Designing a minibinder for a BsuPI domain protein

The binder covers a surface of strands, loops and a little helix on the intracellular proteinase inhibitor BsuPI domain-containing protein, where hydrophobic side chains lie among polar and charged ones.

Target sequence: MKKKFIIILFCLILSGCSPKFDQTESGIMDDITFELISKNINLNTRVEYNIKLTNNSDYTIIQNNVLFGFINDPEEHGETTNPFRVLATGNRLNIKPGESVELSVSFSPTFYKEFTESEVRIANIYIVGYVDRLKEENRFEFTTSLALQ

Starting binder, 87 residues: GIDLKNKTLEEIEKEIQKLVKENPNGEIVLGGKILKLEPNMVATIQNDEDEVLTLYVDTPEKPIPAYQIVVDKEDQEILVDKLGKVQ

The two are predicted to dock like this:
């Protein structure tokens, strides 16, 4: 048993293989963060939030999409509601470690009025993207919350 | 599939747009994924900052695209993400 383990470990080292990206082991879900920069709620024109995405990971985020929604109380909106309602704009490719990007989320007042005061206090944010290379094995996705007050 | 080797990103874009338009209740396969299409779906360029083509596929009235298609010509990859029903 010891000789087989030593040989296997030695082969991995000699091959010089870079470890494949694993979303769960990488900790990337804790290292990509969001914060509210500003909000402009104009019920006659549009509702807009500006959100800062910060890449605190050791990876370059080559490409990503960010979806934004509110906390949905099923008693207010029915049993099944998609919590992600708007695709953020203003994103960019190649967000290097330590870099940030300011995202914009804009939607109609009609949509905003569908929510109660309590529901618009917290965003559900979903991100899907790729780190270091545009390959399926480098894909990550997760959901997090963002206080909007 | 789409020929990534001998076509420009503009040609690839137009081919994807044509596939979506011509299969309005069908299924297409891109990047090893099945895309289920609806009659009024279109593929539109979203943003392209360098050598990567990004297309969104959905109807104009929906605020979230059903799919994103990313084409990387250098690595000969098509990546497809389903956005519209993330739960």

All structures and binding changes here are computational predictions, not observations. Every substitution is in the binder and is made on the best design so far.

Problem: Do D to A at position 72, L to F at position 79 and D to V at position 81 improve predicted affinity over the start?

Solution: No, predicted affinity is far poorer. Originally, binder D72 in strand 5 touches target L134. In strand 6, L79 rests against target Y130, L134, K135 and E136, while D81 hydrogen-bonds to target Y130 and forms a salt bridge with R139. The variant cannot be placed reliably, leaving the cause unclear.

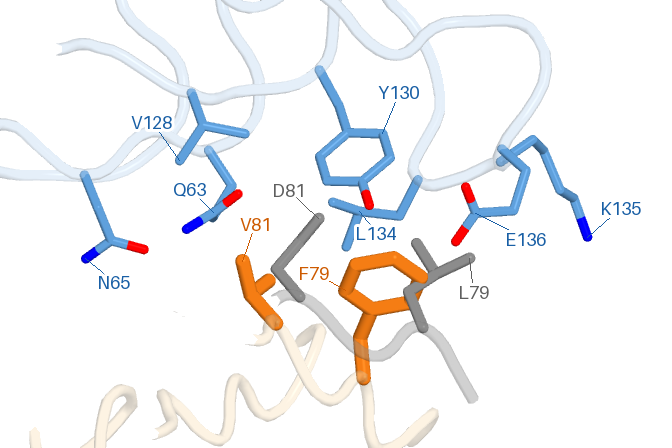
Substitutions L to F at position 79 and D to V at position 81 near target Y130 and L134, with old side chains gray, new ones orange and target residues blue. In every panel, a dashed line is a polar contact in that particular model; the text counts only contacts that most of the models share.

Problem: Keep or cut E to K at position 49, V to I at position 70 and L to F at position 79?

Solution: Cut; modelled binding worsens. Binder K49 in strand 3 meets target L93 more fully, I70 in strand 5 reaches target Y130 as well as L134, and F79 keeps leucine's partners. However, the binder shifts, its Y56 loses target N65 and L87, and its E61 approaches the similarly charged target E114. These costs may outweigh the added packing.

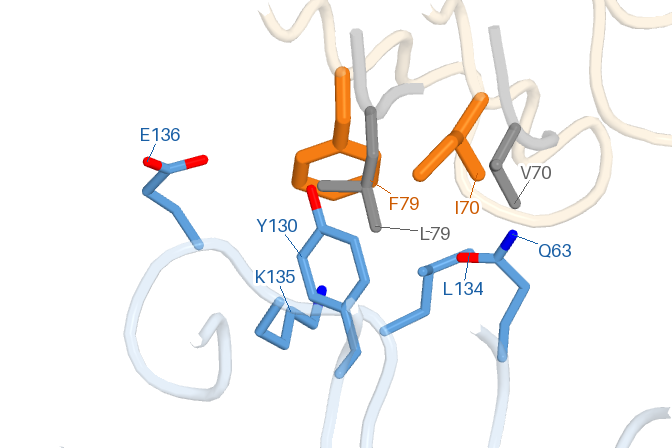
Substitutions L to F at position 79 and V to I at position 70 near target Y130 and L134.

Problem: What is expected from P to K at position 24, D to K at position 48, L to I at position 79 and K to V at position 82?

Solution: Binding is likely much impaired. Of these positions, only 79 consistently touches the target beforehand. No dependable complex emerges, so disturbed packing cannot be separated from effects on charge or folding.

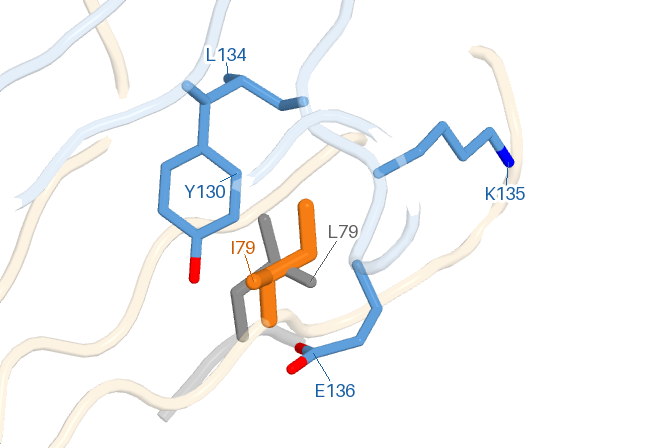
Substitution L to I at position 79, overlaid on the earlier pose, near target Y130 and L134.

Problem: Does E to V at position 77 give better predicted affinity?

Solution: No, computed affinity is far poorer. Binder E77 in strand 6 lies against target K135 and pairs with its charge. Valine cannot form that salt bridge, which may matter in this design, although the variant's placement is too uncertain to tell.

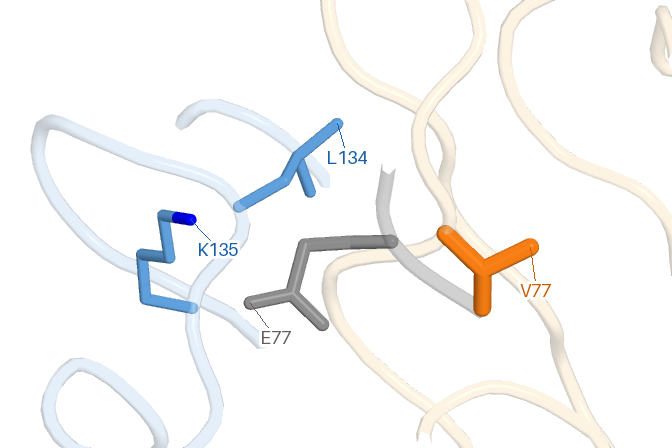
Substitution E to V at position 77, overlaid on the earlier pose, near target L134 and K135.

Problem: Keep or cut Q to F at position 68, D to N at position 75, E to A at position 77 and D to N at position 81?

Solution: Cut; predicted binding worsens greatly. Binder Q68 in strand 5 originally hydrogen-bonds to target Q63 and N65, while the acids at 75, 77 and 81 pair with target R133, K135 and R139 respectively. Removing so much polar complementarity may explain why no clear binding arrangement emerges, but no substitution can be singled out.

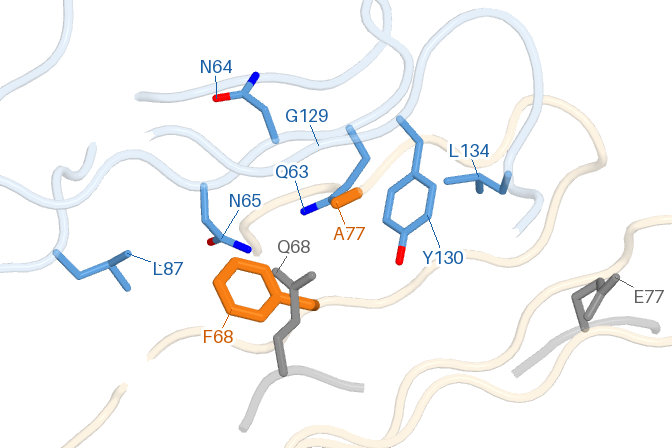
Substitutions E to A at position 77 and Q to F at position 68, overlaid on the earlier pose, near target Q63, N65 and L134.

Problem: What is expected from N to Q at position 47, T to D at position 59 and D to N at position 81?

Solution: Binding is likely improved, and all three substitutions carry forward. Binder N81 trades aspartate's salt bridge for a hydrogen bond to target R139 and still bonds to Y130, suggesting that a neutral amide suffices. Positions 47 and 59 make no lasting contact before or after. Binder Q68 loses its bond to target Q63, and binder K33 nears the positive target R139, so the contacts do not fully explain the gain.

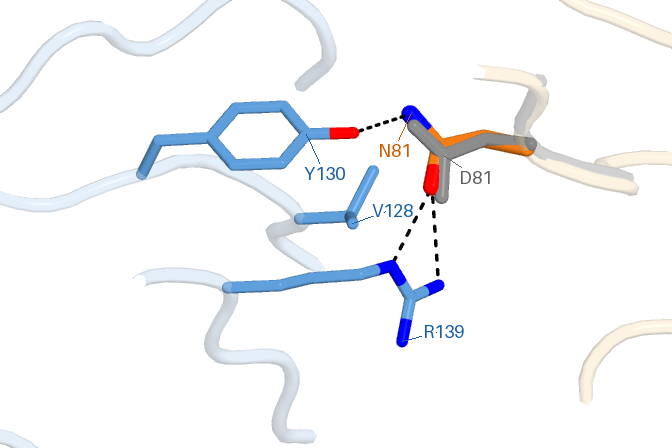
Substitution D to N at position 81 near target Y130 and R139.

Problem: Does Y to I at position 56 improve predicted affinity over the new best design so far?

Solution: No, modelled affinity is far poorer. In strand 4, isoleucine preserves packing with target L87 but lacks the hydroxyl that lets tyrosine bond to N65. The binder shifts and loses contacts with target V86 and Y126, although its Q46 picks up target N65. Tyrosine plausibly helps set the orientation.

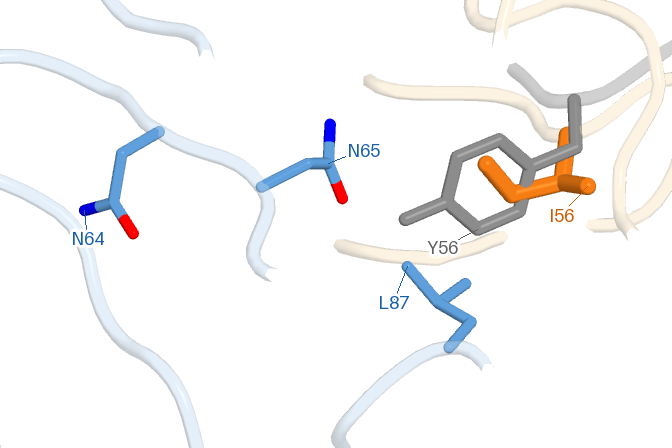
Substitution Y to I at position 56 near target N65 and L87.

Problem: Keep or cut K to N at position 33, D to L at position 72 and V to L at position 86?

Solution: Cut; predicted binding falls sharply. Position 33 in strand 2 loses its salt bridge to target E136. Binder L72 still touches target L134, while loop residue L86 gains target L67 but loses a backbone hydrogen bond to R85. Packing elsewhere against target L134 and K135 thins. The added hydrophobic bulk apparently cannot repay these losses.

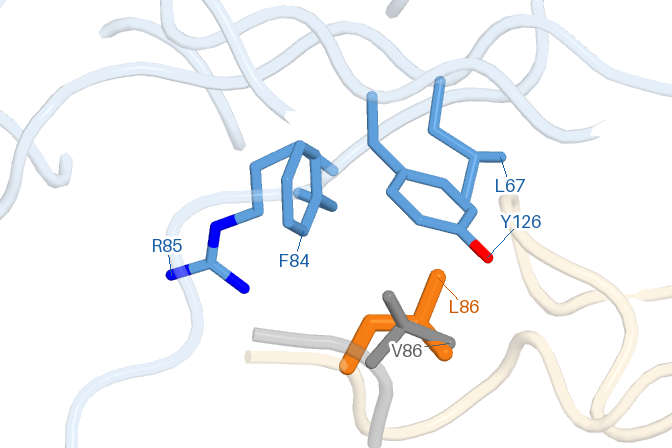
Substitution V to L at position 86 near target L67, R85 and Y126.

Problem: What is expected from E to Y at position 77, L to I at position 79, N to W at position 81 and L to V at position 83?

Solution: Binding is likely much impaired. The original stretch meets target K135 through position 77, the Y130 region through 79 and 81, and N65 through 83. Large aromatics may fit poorly in place of the polar residues, but there is no trustworthy complex to confirm this.

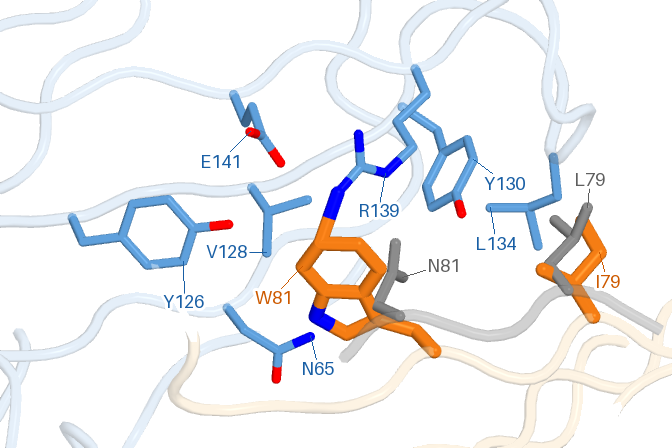
Substitutions N to W at position 81 and L to I at position 79 near target Y130, L134 and R139.

Problem: Does T to S at position 54 give better predicted affinity?

Solution: Yes, computed affinity is better, and serine carries forward. Threonine at this strand 4 position has no stable target contact, whereas serine hydrogen-bonds to target Q63. Removing the methyl group may free the hydroxyl to turn toward its partner. The gain comes despite binder V86 losing target Y126.

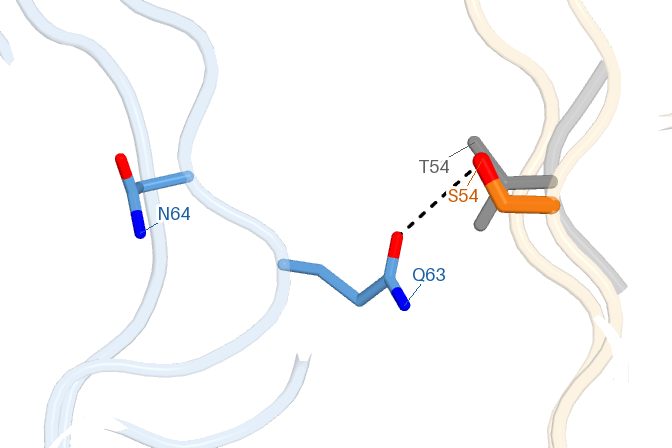
Substitution T to S at position 54 near target Q63 and N64.

Problem: Keep or cut L to F at position 79 on its own?

Solution: Cut; modelled binding is far worse. The ring retains target L134 and K135 but loses leucine's contacts with Y130 and E136. Binder K33 also loses its bridge to target E136, and binder S54 its bond to target Q63. With these neighbours, the larger side chain seems to unsettle the interface.

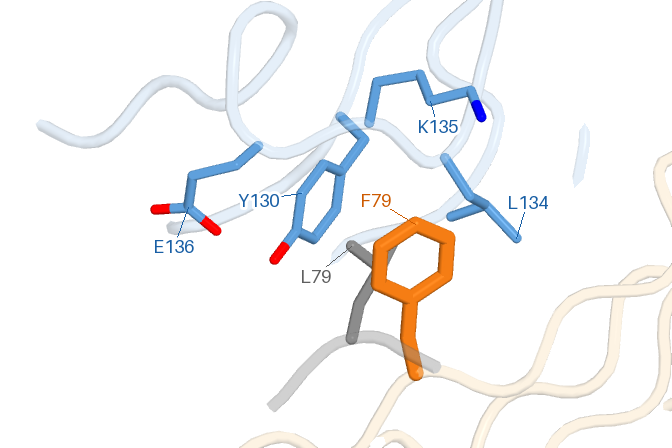
Substitution L to F at position 79 near target Y130, L134, K135 and E136.

Problem: What is expected from P to E at position 39, Y to I at position 56 and L to F at position 79?

Solution: Binding is likely much impaired. Loop position 39 stays off the interface. Binder I56 gives up the bond to target N65, and F79 again misses target Y130 and E136. Each of those two substitutions is unfavorable alone, so both plausibly contribute.

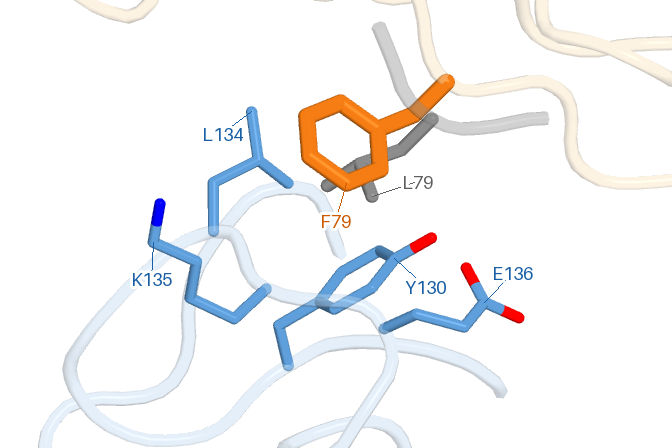
Substitution L to F at position 79 beside target Y130, L134 and K135.

Problem: Do Y to M at position 56, V to T at position 70 and L to D at position 79 improve predicted affinity?

Solution: No, expected affinity is far poorer. Methionine lacks tyrosine's hydroxyl for target N65, while threonine and aspartate put polarity and charge where hydrophobic side chains meet target L134. Burying them is probably costly, though the new contacts cannot be resolved.

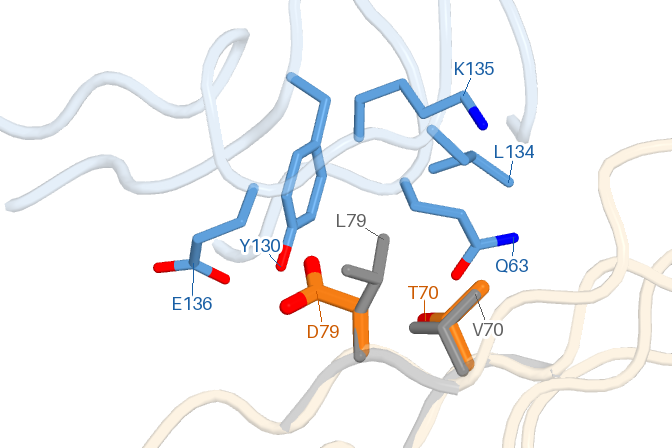
Substitutions L to D at position 79 and V to T at position 70, overlaid on the earlier pose, near target Y130 and L134.

Problem: Keep or cut L to F at position 83?

Solution: Cut; predicted binding worsens. This loop residue keeps target N65 and adds V128, and binder Q47 gains a bond to the backbone of target N91. However, binder S54 loses its hydrogen bond to target Q63, which may be worth more.

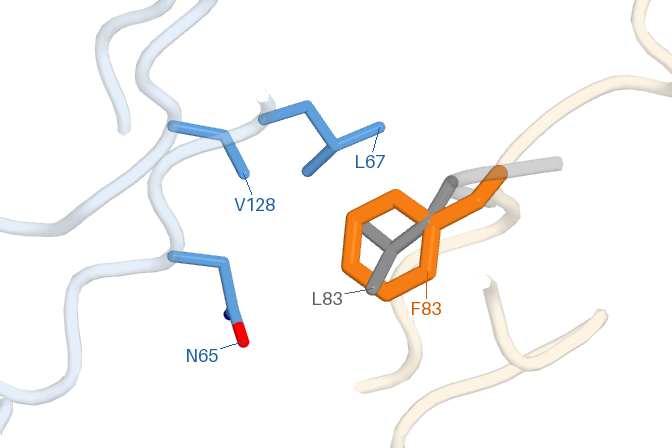
Substitution L to F at position 83 near target N65 and V128.

Problem: What is expected from N to D at position 40, D to R at position 58, V to I at position 70 and L to F at position 79?

Solution: Binding is likely improved, and all four substitutions carry forward. Binder I70 adds target Y130 to valine's contacts with Q63 and L134, while F79 holds target Y130, L134 and K135. Binder Q46 gains a hydrogen bond to target N65, and Q68 to the backbone of target Q63, although binder E77 loses its salt bridge. Isoleucine may help seat the ring, but the same pair fares worse in an earlier variant. The surrounding sequence therefore seems to matter, possibly including positions 40 and 58, which make no lasting target contact.

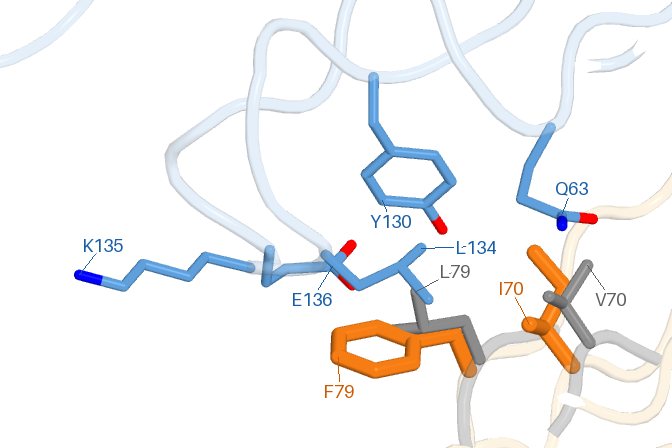
Substitutions L to F at position 79 and V to I at position 70 near target Q63, Y130 and L134.

Problem: Do K to L at position 7, T to V at position 44, I to T at position 64 and F to I at position 79 improve predicted affinity?

Solution: No, computed affinity is far poorer. Positions 7 and 44 remain off the interface. Binder loop residue T64 keeps target L67 but exchanges packing against R85 and V86 for a bond to the R85 backbone. Binder I79 loses target K135, and the hydrogen bonds to target Q63 disappear. These losses probably outweigh the return of binder E77's salt bridge.

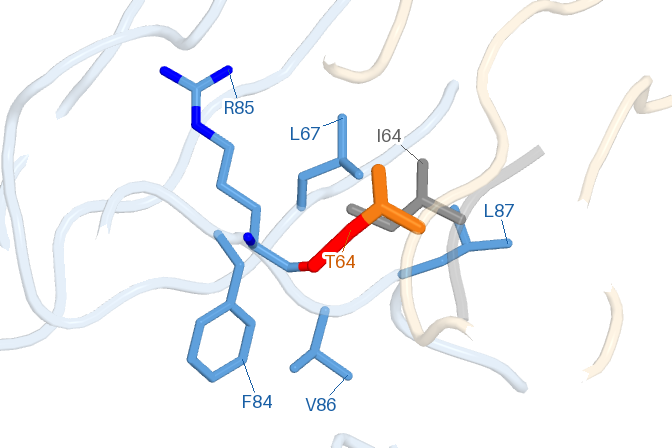
Substitution I to T at position 64 near target L67, R85 and V86.

The best design overall carries D40, Q47, S54, R58, D59, I70, F79 and N81. It is predicted to bind far better than the start, with a confidently modelled interface.

Final sequence: GIDLKNKTLEEIEKEIQKLVKENPNGEIVLGGKILKLEPDMVATIQQDEDEVLSLYVRDPEKPIPAYQIIVDKEDQEIFVNKLGKVQ

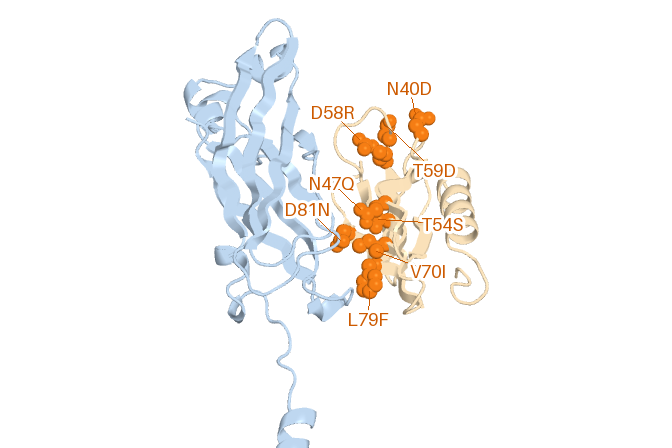
The final complex, with the target pale blue, the binder pale orange and side chains that differ from the start as orange spheres.

The predictions favor hydrophobic cover over target Y130 and L134 from binder positions 70 and 79, with isoleucine and phenylalanine succeeding only in a suitable surrounding sequence. Binder I64 and P65 supply further nonpolar packing around target L67 and R85 to L87. Polar partners complete the interface: serine at 54 for target Q63, tyrosine at 56 and glutamines at 46 and 68 for target N65, asparagine at 81 for target Y130 and R139, and lysine at 33 for target E136.

The predictions disfavor isoleucine at 56, valine at 77, phenylalanine at 83 and phenylalanine introduced alone at 79. More tentatively, they argue against making the hydrophobic positions polar, or gaining packing at the expense of the hydrogen bonds to target Q63 and N65.